Mutating a nanobody against a Pseudomonas HigA2-like protein

Our target is a HigA2-like helix-turn-helix domain-containing protein from Pseudomonas, or possibly one domain of it: MTESNQAFSSIWDALEDSPAEAENMRIRTSLMTAIRDFIEVRQLSQADAAQLFNVTQPRISELQRGKIDLFSVDRLINMLAQGGMHVEVSVKTAA

Our starting binder is this nanobody, numbered sequentially along the chain: QVQLVESGGGLVQAGGSLRLSCGASGTGFRIYEDGWYRQASGKQRELVASITFFGDTDYADSVKGRFTISRDNAKNTVYLQMNSLKPEDTAVYYCKADVYRRGSTYDYWGQGTQVTVSS

Modelled complex:
């Protein structure tokens, strides 16, 4: 299963009171979705994913279930790097 | 605190359909996972369907293909579409949410809504 980052991005505009918080949550959601997609495409078990991303199995379960508040941007970037993925950042003015 | 309110239950003929809704009210929380459970008279409460924030679903074998769980994350609302209802589906249906608040996760339950399927 895959969902676009834009679908999740619009949810945060409705849920967060501040633009800064919404932006942070959008970024976390995007990074978590990338990890979830990687796990799905490779059909990794939770045990295999935990080993690949160098985290515990409960941590993979929390990520798969969307417990976004338990993950920092730093943690997610580190996990992606452990999985052999490159994170590219592009910044634009909002208007 | 978080309050969960179910609606949509009632009496329906076998083969009919109902749509249950569970809305969450309150402030300062986030819902990670929602589920529907049911308890028939004299039986233990059982999972019917669950859905995560990312939309991953799970169903009891007895309802697969007939029931569909969905959620609207922006409204903190979860739905259970119940088709091809059978008398065996008669039960009190409970909404459950796995809620993050104040740095921790907690289970919250609704009060339940009766579903009665007549032959």
């Amino acid at each position: 299963m895959t969902e676009s980052n834009q679908a999740f991005s619009s949810i945060w505009d409705a849920l967060e009171d501040s633009p800064a918080e919404a932006e942070n949550m959008r970024i976390r959601t995007s990074l978590m979705t990338a990890i979830r997609d990687f796990i799905e495409v490779r059909q990794l078990s939770q045990a295999d994913a935990a080993q690949l991303f160098n985290v515990t199995q409960p941590r993979i379960s929390e990520l798969q279930r969307g417990k976004i508040d338990l993950f920092s941007v730093d943690r997610l970037i580190n996990m992606l790097a452990q999985g052999g993925m490159h994170v590219e950042v592009s910044v634009k003015t909002a208007a | 605190q978080v309050q969960l309110v179910e609606s949509g239950g009632g009496l329906v003929q076998a083969g009919g359909s109902l749509r249950l809704s569970c809305g969450a009210s309150g402030t300062g929380f986030r819902i990670y996972e929602d589920g529907w459970y049911r308890q028939a008279s004299g039986k233990q409460r059982e999972l019917v369907a669950s859905i995560t924030f990312f939309g991953d679903t799970d169903y009891a074998d007895s309802v697969k293909g007939r029931f569909t769980i969905s959620r609207d994350n922006a409204k903190n609302t979860v739905y259970l579409q119940m088709n091809s209802l059978k008398p065996e589906d008669t039960a009190v249906y409970y909404c459950k949410a796995d809620v993050y608040r104040r740095g921790s996760t907690y289970d919250y339950w609704g009060q339940g809504t009766q579903v009665t399927v007549s032959s």

Every structure and binding effect here is a model's prediction, and none is an experimental finding.

We begin with F54T, in the binder's CDR2 loop. The phenylalanine rests against the target's F8, M32, R36 and G66. With threonine, predicted affinity decreases, so the starting design remains the parent, the best design so far and the one we mutate. The variant has no reliable pose, but a small polar side chain probably cannot cover the same surface as the ring.

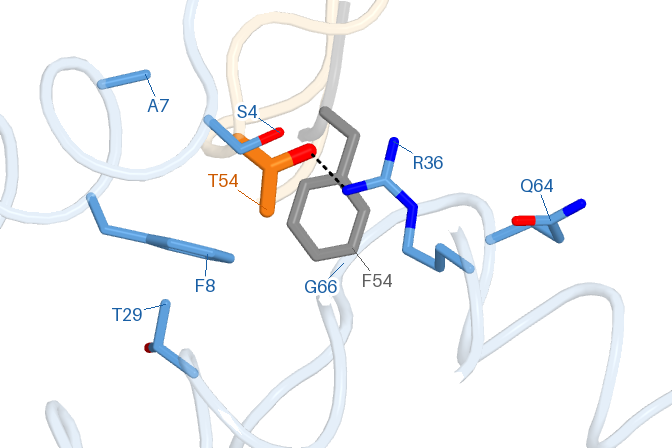
F54T near the target's F8, R36 and G66, with the old side chain in gray, the new one in orange and target residues in blue. The close-ups each come from a single predicted structure, whose polar contacts are dashed; the discussion ignores those that don't recur across predictions.

F54M replaces the same ring, amid the same target residues, with methionine. This variant is inferior by the score and is set aside. It cannot be placed confidently either. Since methionine is sizeable and nonpolar, we may suspect that hydrophobicity alone is not enough here.

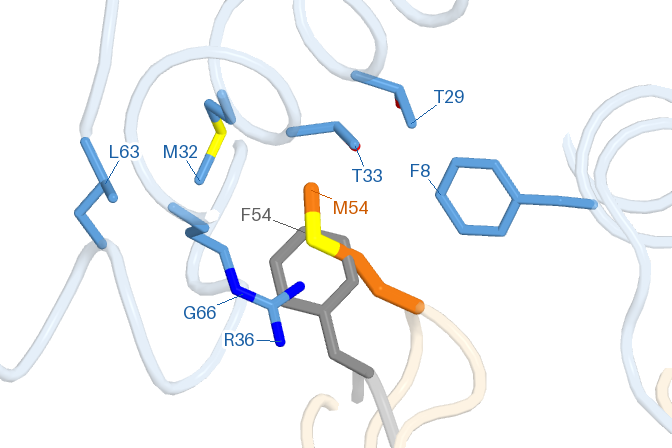
F54M among target residues including F8, M32, R36 and G66.

Now we move to CDR1 for Y32L. The tyrosine lies against the target's K67 and D69 and hydrogen bonds to D69. Predicted affinity increases, and this variant becomes the parent. Leucine touches the target's W12 instead, and the whole pose shifts. The binder's R30 gives up its salt bridges to the target's E16 and D69 and settles against I11, A14 and L15. It seems that covering this nonpolar patch is worth more than the polar contacts lost, perhaps because water competes well for such contacts.

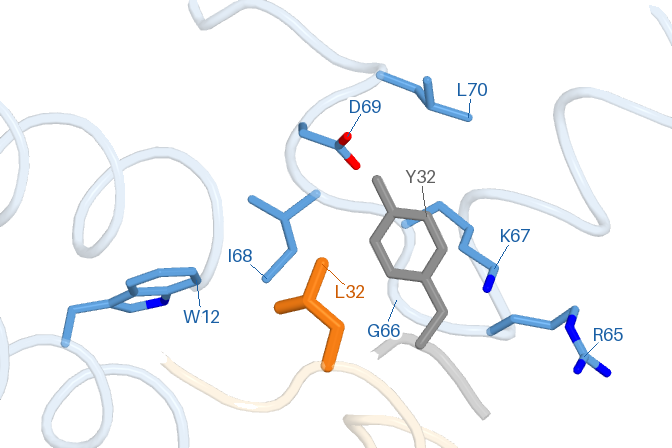
Y32L with the target's W12, K67, I68 and D69.

F53L takes us back to CDR2. In the shifted pose, F53 contacts the target's F8, I11, W12, T29, G66 and I68, and its backbone hydrogen bonds to that of R65. The mutation is predicted to be tolerated, with little change either way, and the parent keeps its phenylalanine. Leucine reaches only I11 and G66 on the target, while the binder's L32 picks up the target's I68, which may partly compensate.

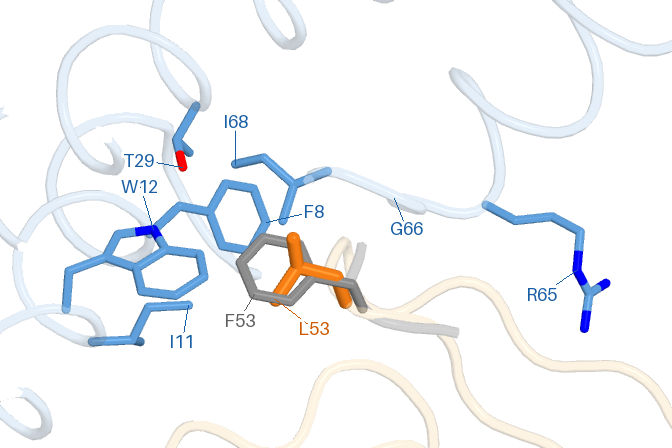
F53L surrounded by the target's F8, I11, W12, T29, G66 and I68.

What about E33L? This CDR1 glutamate forms salt bridges with the target's R65 and K67. Replacing it is expected to hurt, so E33 stays. Leucine finds no lasting contact, and the pose moves, taking the binder's R30 off the target's I11, A14 and L15 and over to E16, M25 and D69. The salt bridges probably help hold the binder in register over the nonpolar patch.

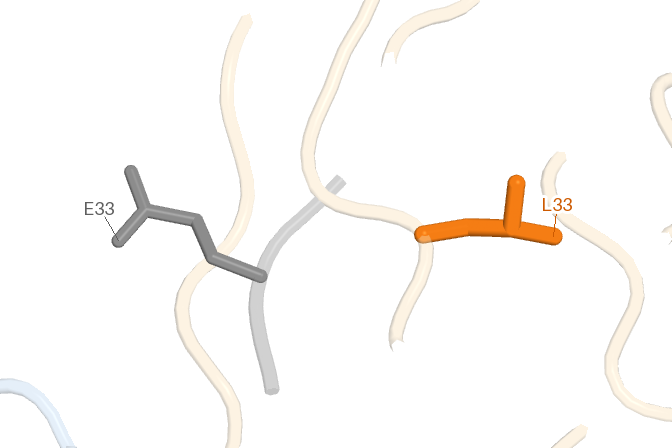
E33L, with the parent superimposed on the variant's pose and no target residue near enough to draw.

With F53V, valine replaces the ring that spans the target's F8, I11, W12, T29, G66 and I68. Predicted affinity decreases sharply, and the parent stands. No dependable pose emerges, but we can compare this with the tolerated leucine. Valine is shorter and branches right beside the backbone, so position 53 likely needs a nonpolar side chain with more reach.

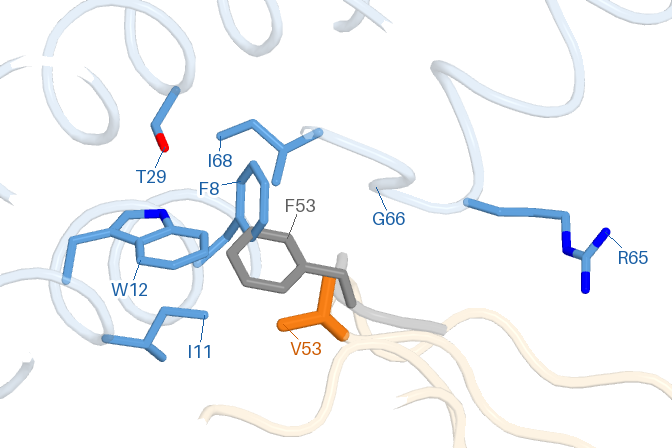
F53V with target residues including I11, W12, G66 and I68.

L32K puts lysine in place of the binder's leucine that touches the target's W12. This is predicted to be severely damaging, and we keep leucine. Without a trustworthy pose we can only infer the cause. A charge is costly to bury beside tryptophan, and the target's nearby K67 may repel it too.

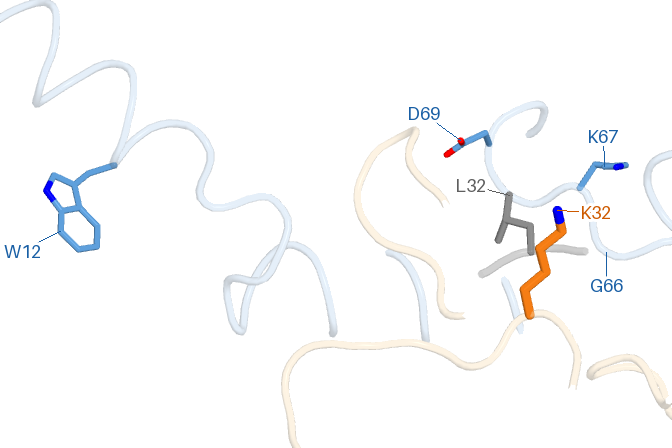
L32K beside the target's W12, G66, K67 and D69.

Next comes F54Q, which offers an amide where the binder's ring meets the target's F8, M32, R36 and G66. The variant is far inferior by the score and is dropped. Its placement is uncertain. Glutamine has length, but its polar tip is presumably a poor partner for the target's phenylalanine and methionine.

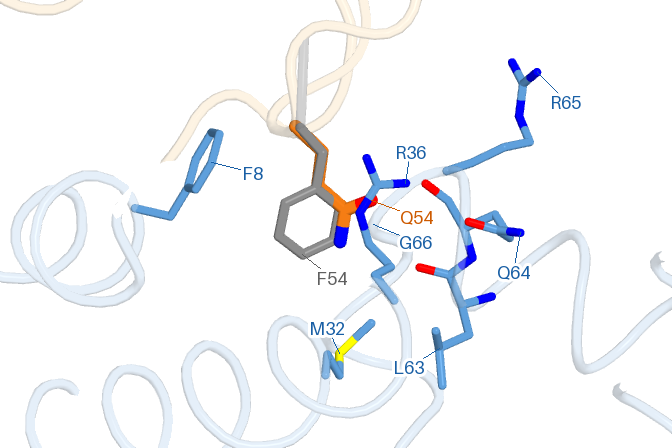
F54Q, superimposed on the parent's pose, near the target's F8, M32, R36 and G66.

F54M now returns, this time in the parent carrying L32, where F54 has the same target neighbours as at the start. Predicted affinity again decreases, and phenylalanine stays. Here we have a pose to inspect. Methionine keeps the target's F8, M32, R36 and G66 and adds a backbone hydrogen bond to R36, with further contacts gained elsewhere. But the binder's F53 loses the target's F8 and T29. A rigid ring at 54 may support its neighbour better than a flexible chain does.

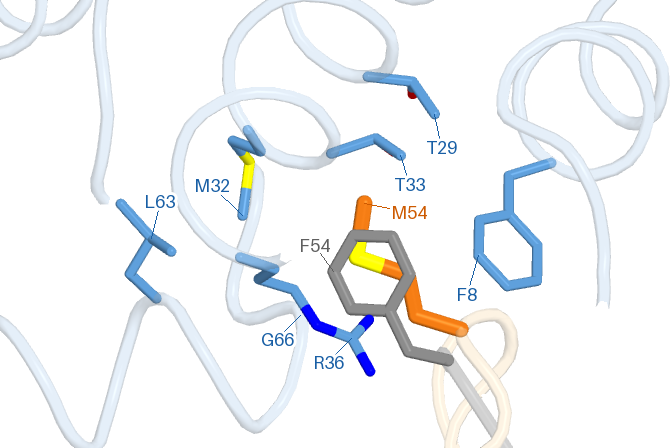
F54M in the L32 parent, with the target's F8, T29, M32, R36 and G66.

F54H swaps one ring for another, putting histidine where phenylalanine contacts the target's F8, M32, R36 and G66. Predicted affinity decreases steeply, and the parent is retained. We have no reliable pose to show us why. Histidine is flat and aromatic but smaller and much more polar, so this site probably wants the size and nonpolar face of phenylalanine as well as its rigidity.

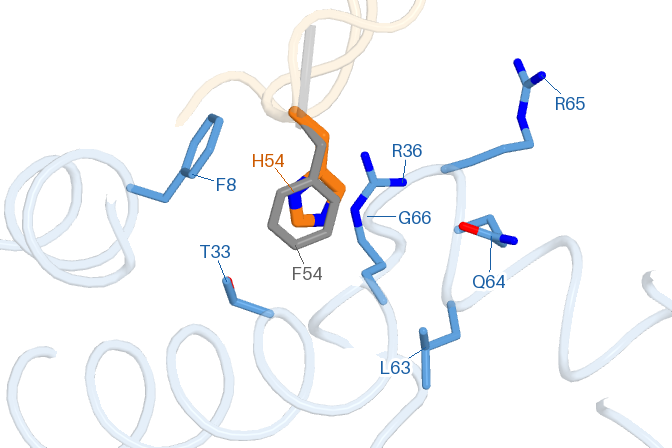
F54H, superimposed on the parent's pose, near the target's F8, T33, R36 and G66.

Nearby in CDR2, T52P changes a threonine that leans on the target's R65. The mutation is expected to hurt and is not carried forward. Proline still touches R65, and the binder's F54 and D58 gain contacts with it as well. However, the salt bridge from the binder's D56 to the target's R36 disappears, as does some packing by the binder's R30 and F53. Proline's constrained backbone may reshape the loop at their expense.

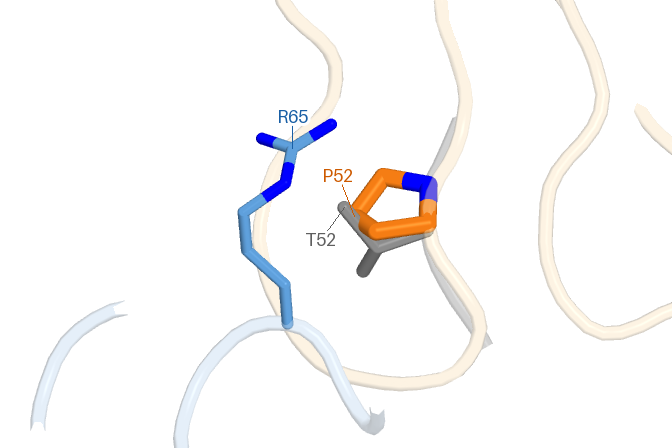
T52P next to the target's R65.

Turning to CDR3, we have G103R. The glycine hydrogen bonds through its backbone to the target's E21. Predicted affinity is essentially unchanged, and we keep the parent. Arginine preserves that bond but forms no salt bridge with E21, which suggests that the backbone does the work here.

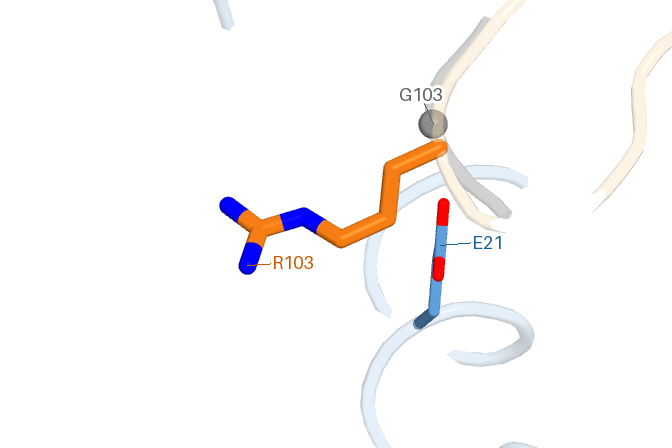
G103R alongside the target's E21.

In the same loop, Y100R replaces a tyrosine that contacts the target's W12, L15, E21, M25 and D69 and hydrogen bonds to E21. By the score this variant is inferior, so it goes no further. Arginine keeps M25 and forms a salt bridge with D69, but it leaves W12, L15 and E21 and comes close to the target's positively charged R28. Lost packing and repulsion plausibly outweigh the new bridge.

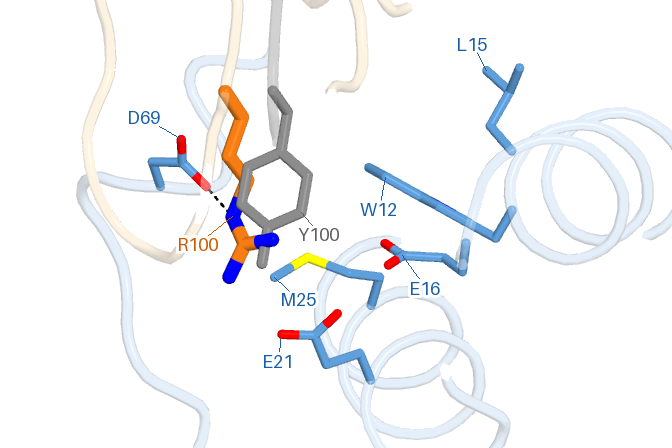
Y100R among the target's W12, L15, E21, M25 and D69.

G103K puts lysine at the CDR3 glycine whose backbone bonds to the target's E21. It is predicted to be tolerated, with no real advantage, so glycine remains. The backbone bond persists, as it does with arginine, and again the added charge appears to contribute little.

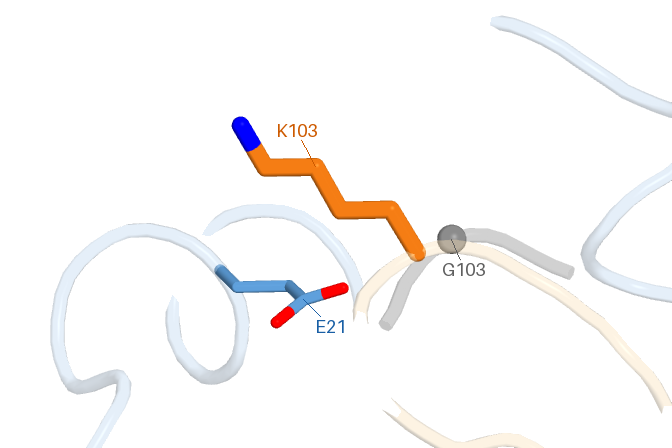
G103K and the target's E21.

With Y100N, asparagine replaces the binder's tyrosine that lies among the target's W12, L15, E21, M25 and D69. We see a large decrease in predicted affinity, and the parent is unchanged. There is no convincing pose to examine. Asparagine can form hydrogen bonds, but it probably lacks the reach and the broad face to pack against W12 and M25.

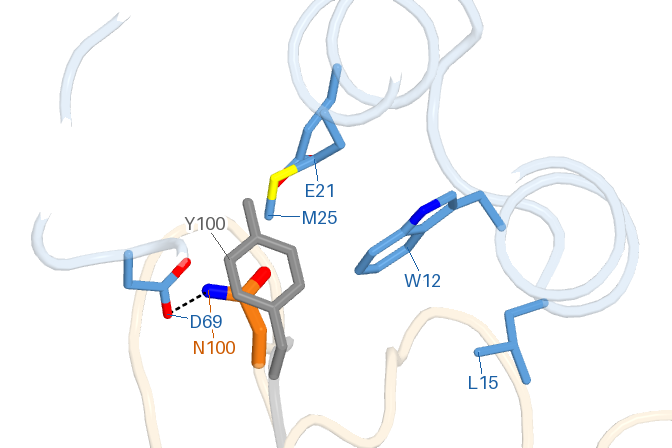
Y100N with W12, L15, E21, M25 and D69 of the target.

Y100H exchanges that same tyrosine, with its packing and its hydrogen bond to the target's E21, for histidine. This variant is superior by the score and becomes the parent, now carrying Y32L/Y100H. Histidine lets go of the target's L15 but keeps W12, E21, M25 and D69, and it hydrogen bonds to both E21 and D69. The likely advantage is a flat ring with nitrogens placed to reach both acids, a combination that tyrosine, arginine and asparagine lack.

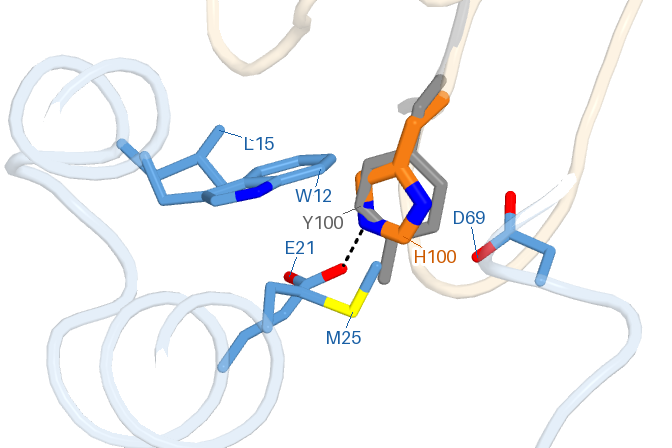
Y100H amid the target's W12, L15, E21, M25 and D69.

Back in CDR2, F54I puts a branched hydrocarbon where the ring touches the target's F8, M32, R36 and G66. It is expected to hurt badly, and F54 is retained. The binder cannot be positioned with confidence. Isoleucine is thoroughly nonpolar, so this again suggests that size and shape matter here alongside hydrophobicity.

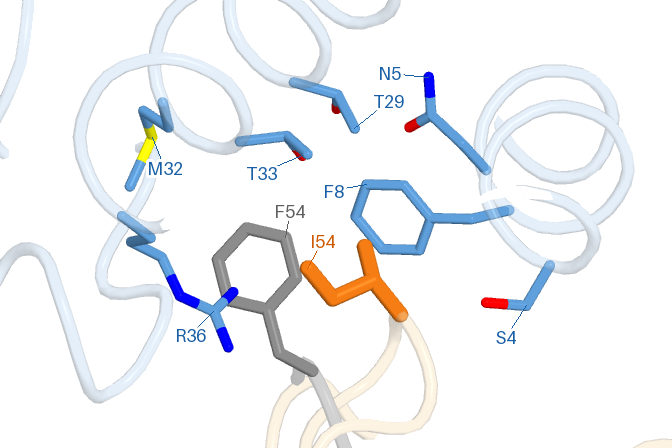
F54I near the target's F8, T29, M32, T33 and R36.

D98Y alters a CDR3 aspartate that forms a salt bridge with the target's K67. The mutation is predicted to be damaging, and we keep aspartate. Tyrosine lies against K67 but cannot pair with its charge. The binder's T105 also loses its hydrogen bonds to the target's D69 and simply touches it. The added packing apparently does not repay these polar losses.

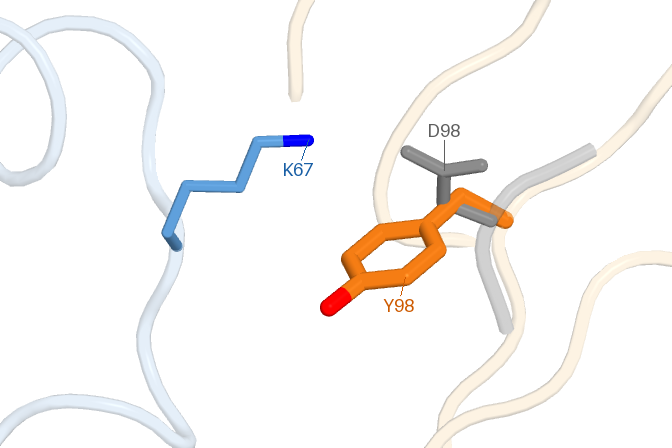
D98Y beside the target's K67.

In CDR1, R30I replaces an arginine that lies along the target's I11, W12, A14 and L15 and hydrogen bonds to the backbone of I11. The mutation is predicted to be advantageous, and we carry it forward. Isoleucine keeps I11, W12 and L15, giving up A14 and the hydrogen bond. Since the shift that came with Y32L, the arginine has faced a nonpolar patch without its original salt bridges. Isoleucine can probably cover that patch without the cost of drawing a charge out of water.

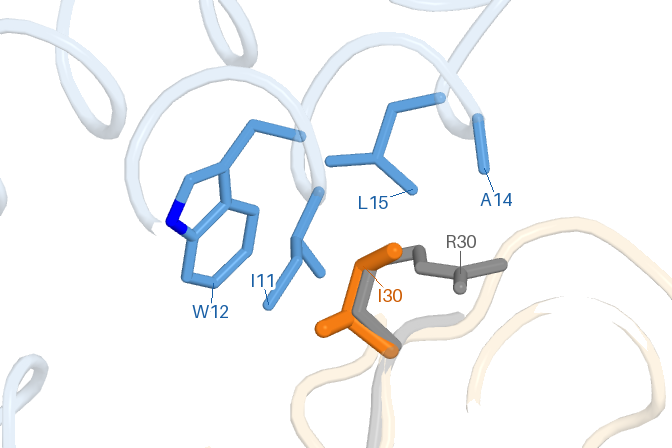
R30I against the target's I11, W12, A14 and L15.

The best design overall therefore carries R30I/Y32L/Y100H: QVQLVESGGGLVQAGGSLRLSCGASGTGFIILEDGWYRQASGKQRELVASITFFGDTDYADSVKGRFTISRDNAKNTVYLQMNSLKPEDTAVYYCKADVHRRGSTYDYWGQGTQVTVSS

It is far superior to the starting design by the score, and its interface is predicted with moderate confidence.

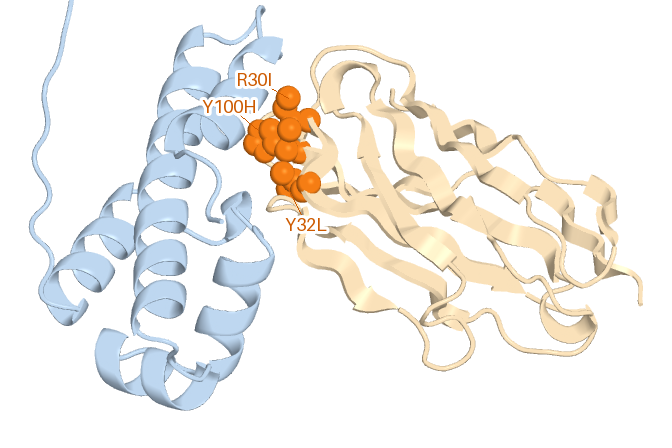
The whole final complex, with the target in pale blue, the binder in pale orange and the side chains that differ from the start as orange spheres.

So what does this target want from a binder? The predictions favor nonpolar side chains over the target's I11, W12 and L15, supplied by the binder's I30 and L32. Beside them, binder position 53 needs nonpolar reach, from phenylalanine or leucine. Position 54, facing the target's F8, M32, R36 and G66, prefers phenylalanine to every replacement tried.

Around that core, the predictions favor matched polar partners. The binder's acidic E33 pairs with the target's R65 and K67, and its D98 with K67, while its D56, never mutated here, pairs with the target's R36. Histidine at binder position 100 combines ring packing with hydrogen bonds to the target's E21 and D69, and position 103 seems to need only its backbone. What the predictions discourage in the binder is lysine at 32, proline at 52, a short branched side chain at 53, losing the phenyl ring at 54, arginine or asparagine at 100, and trading the acids at 33 and 98 for uncharged bulk.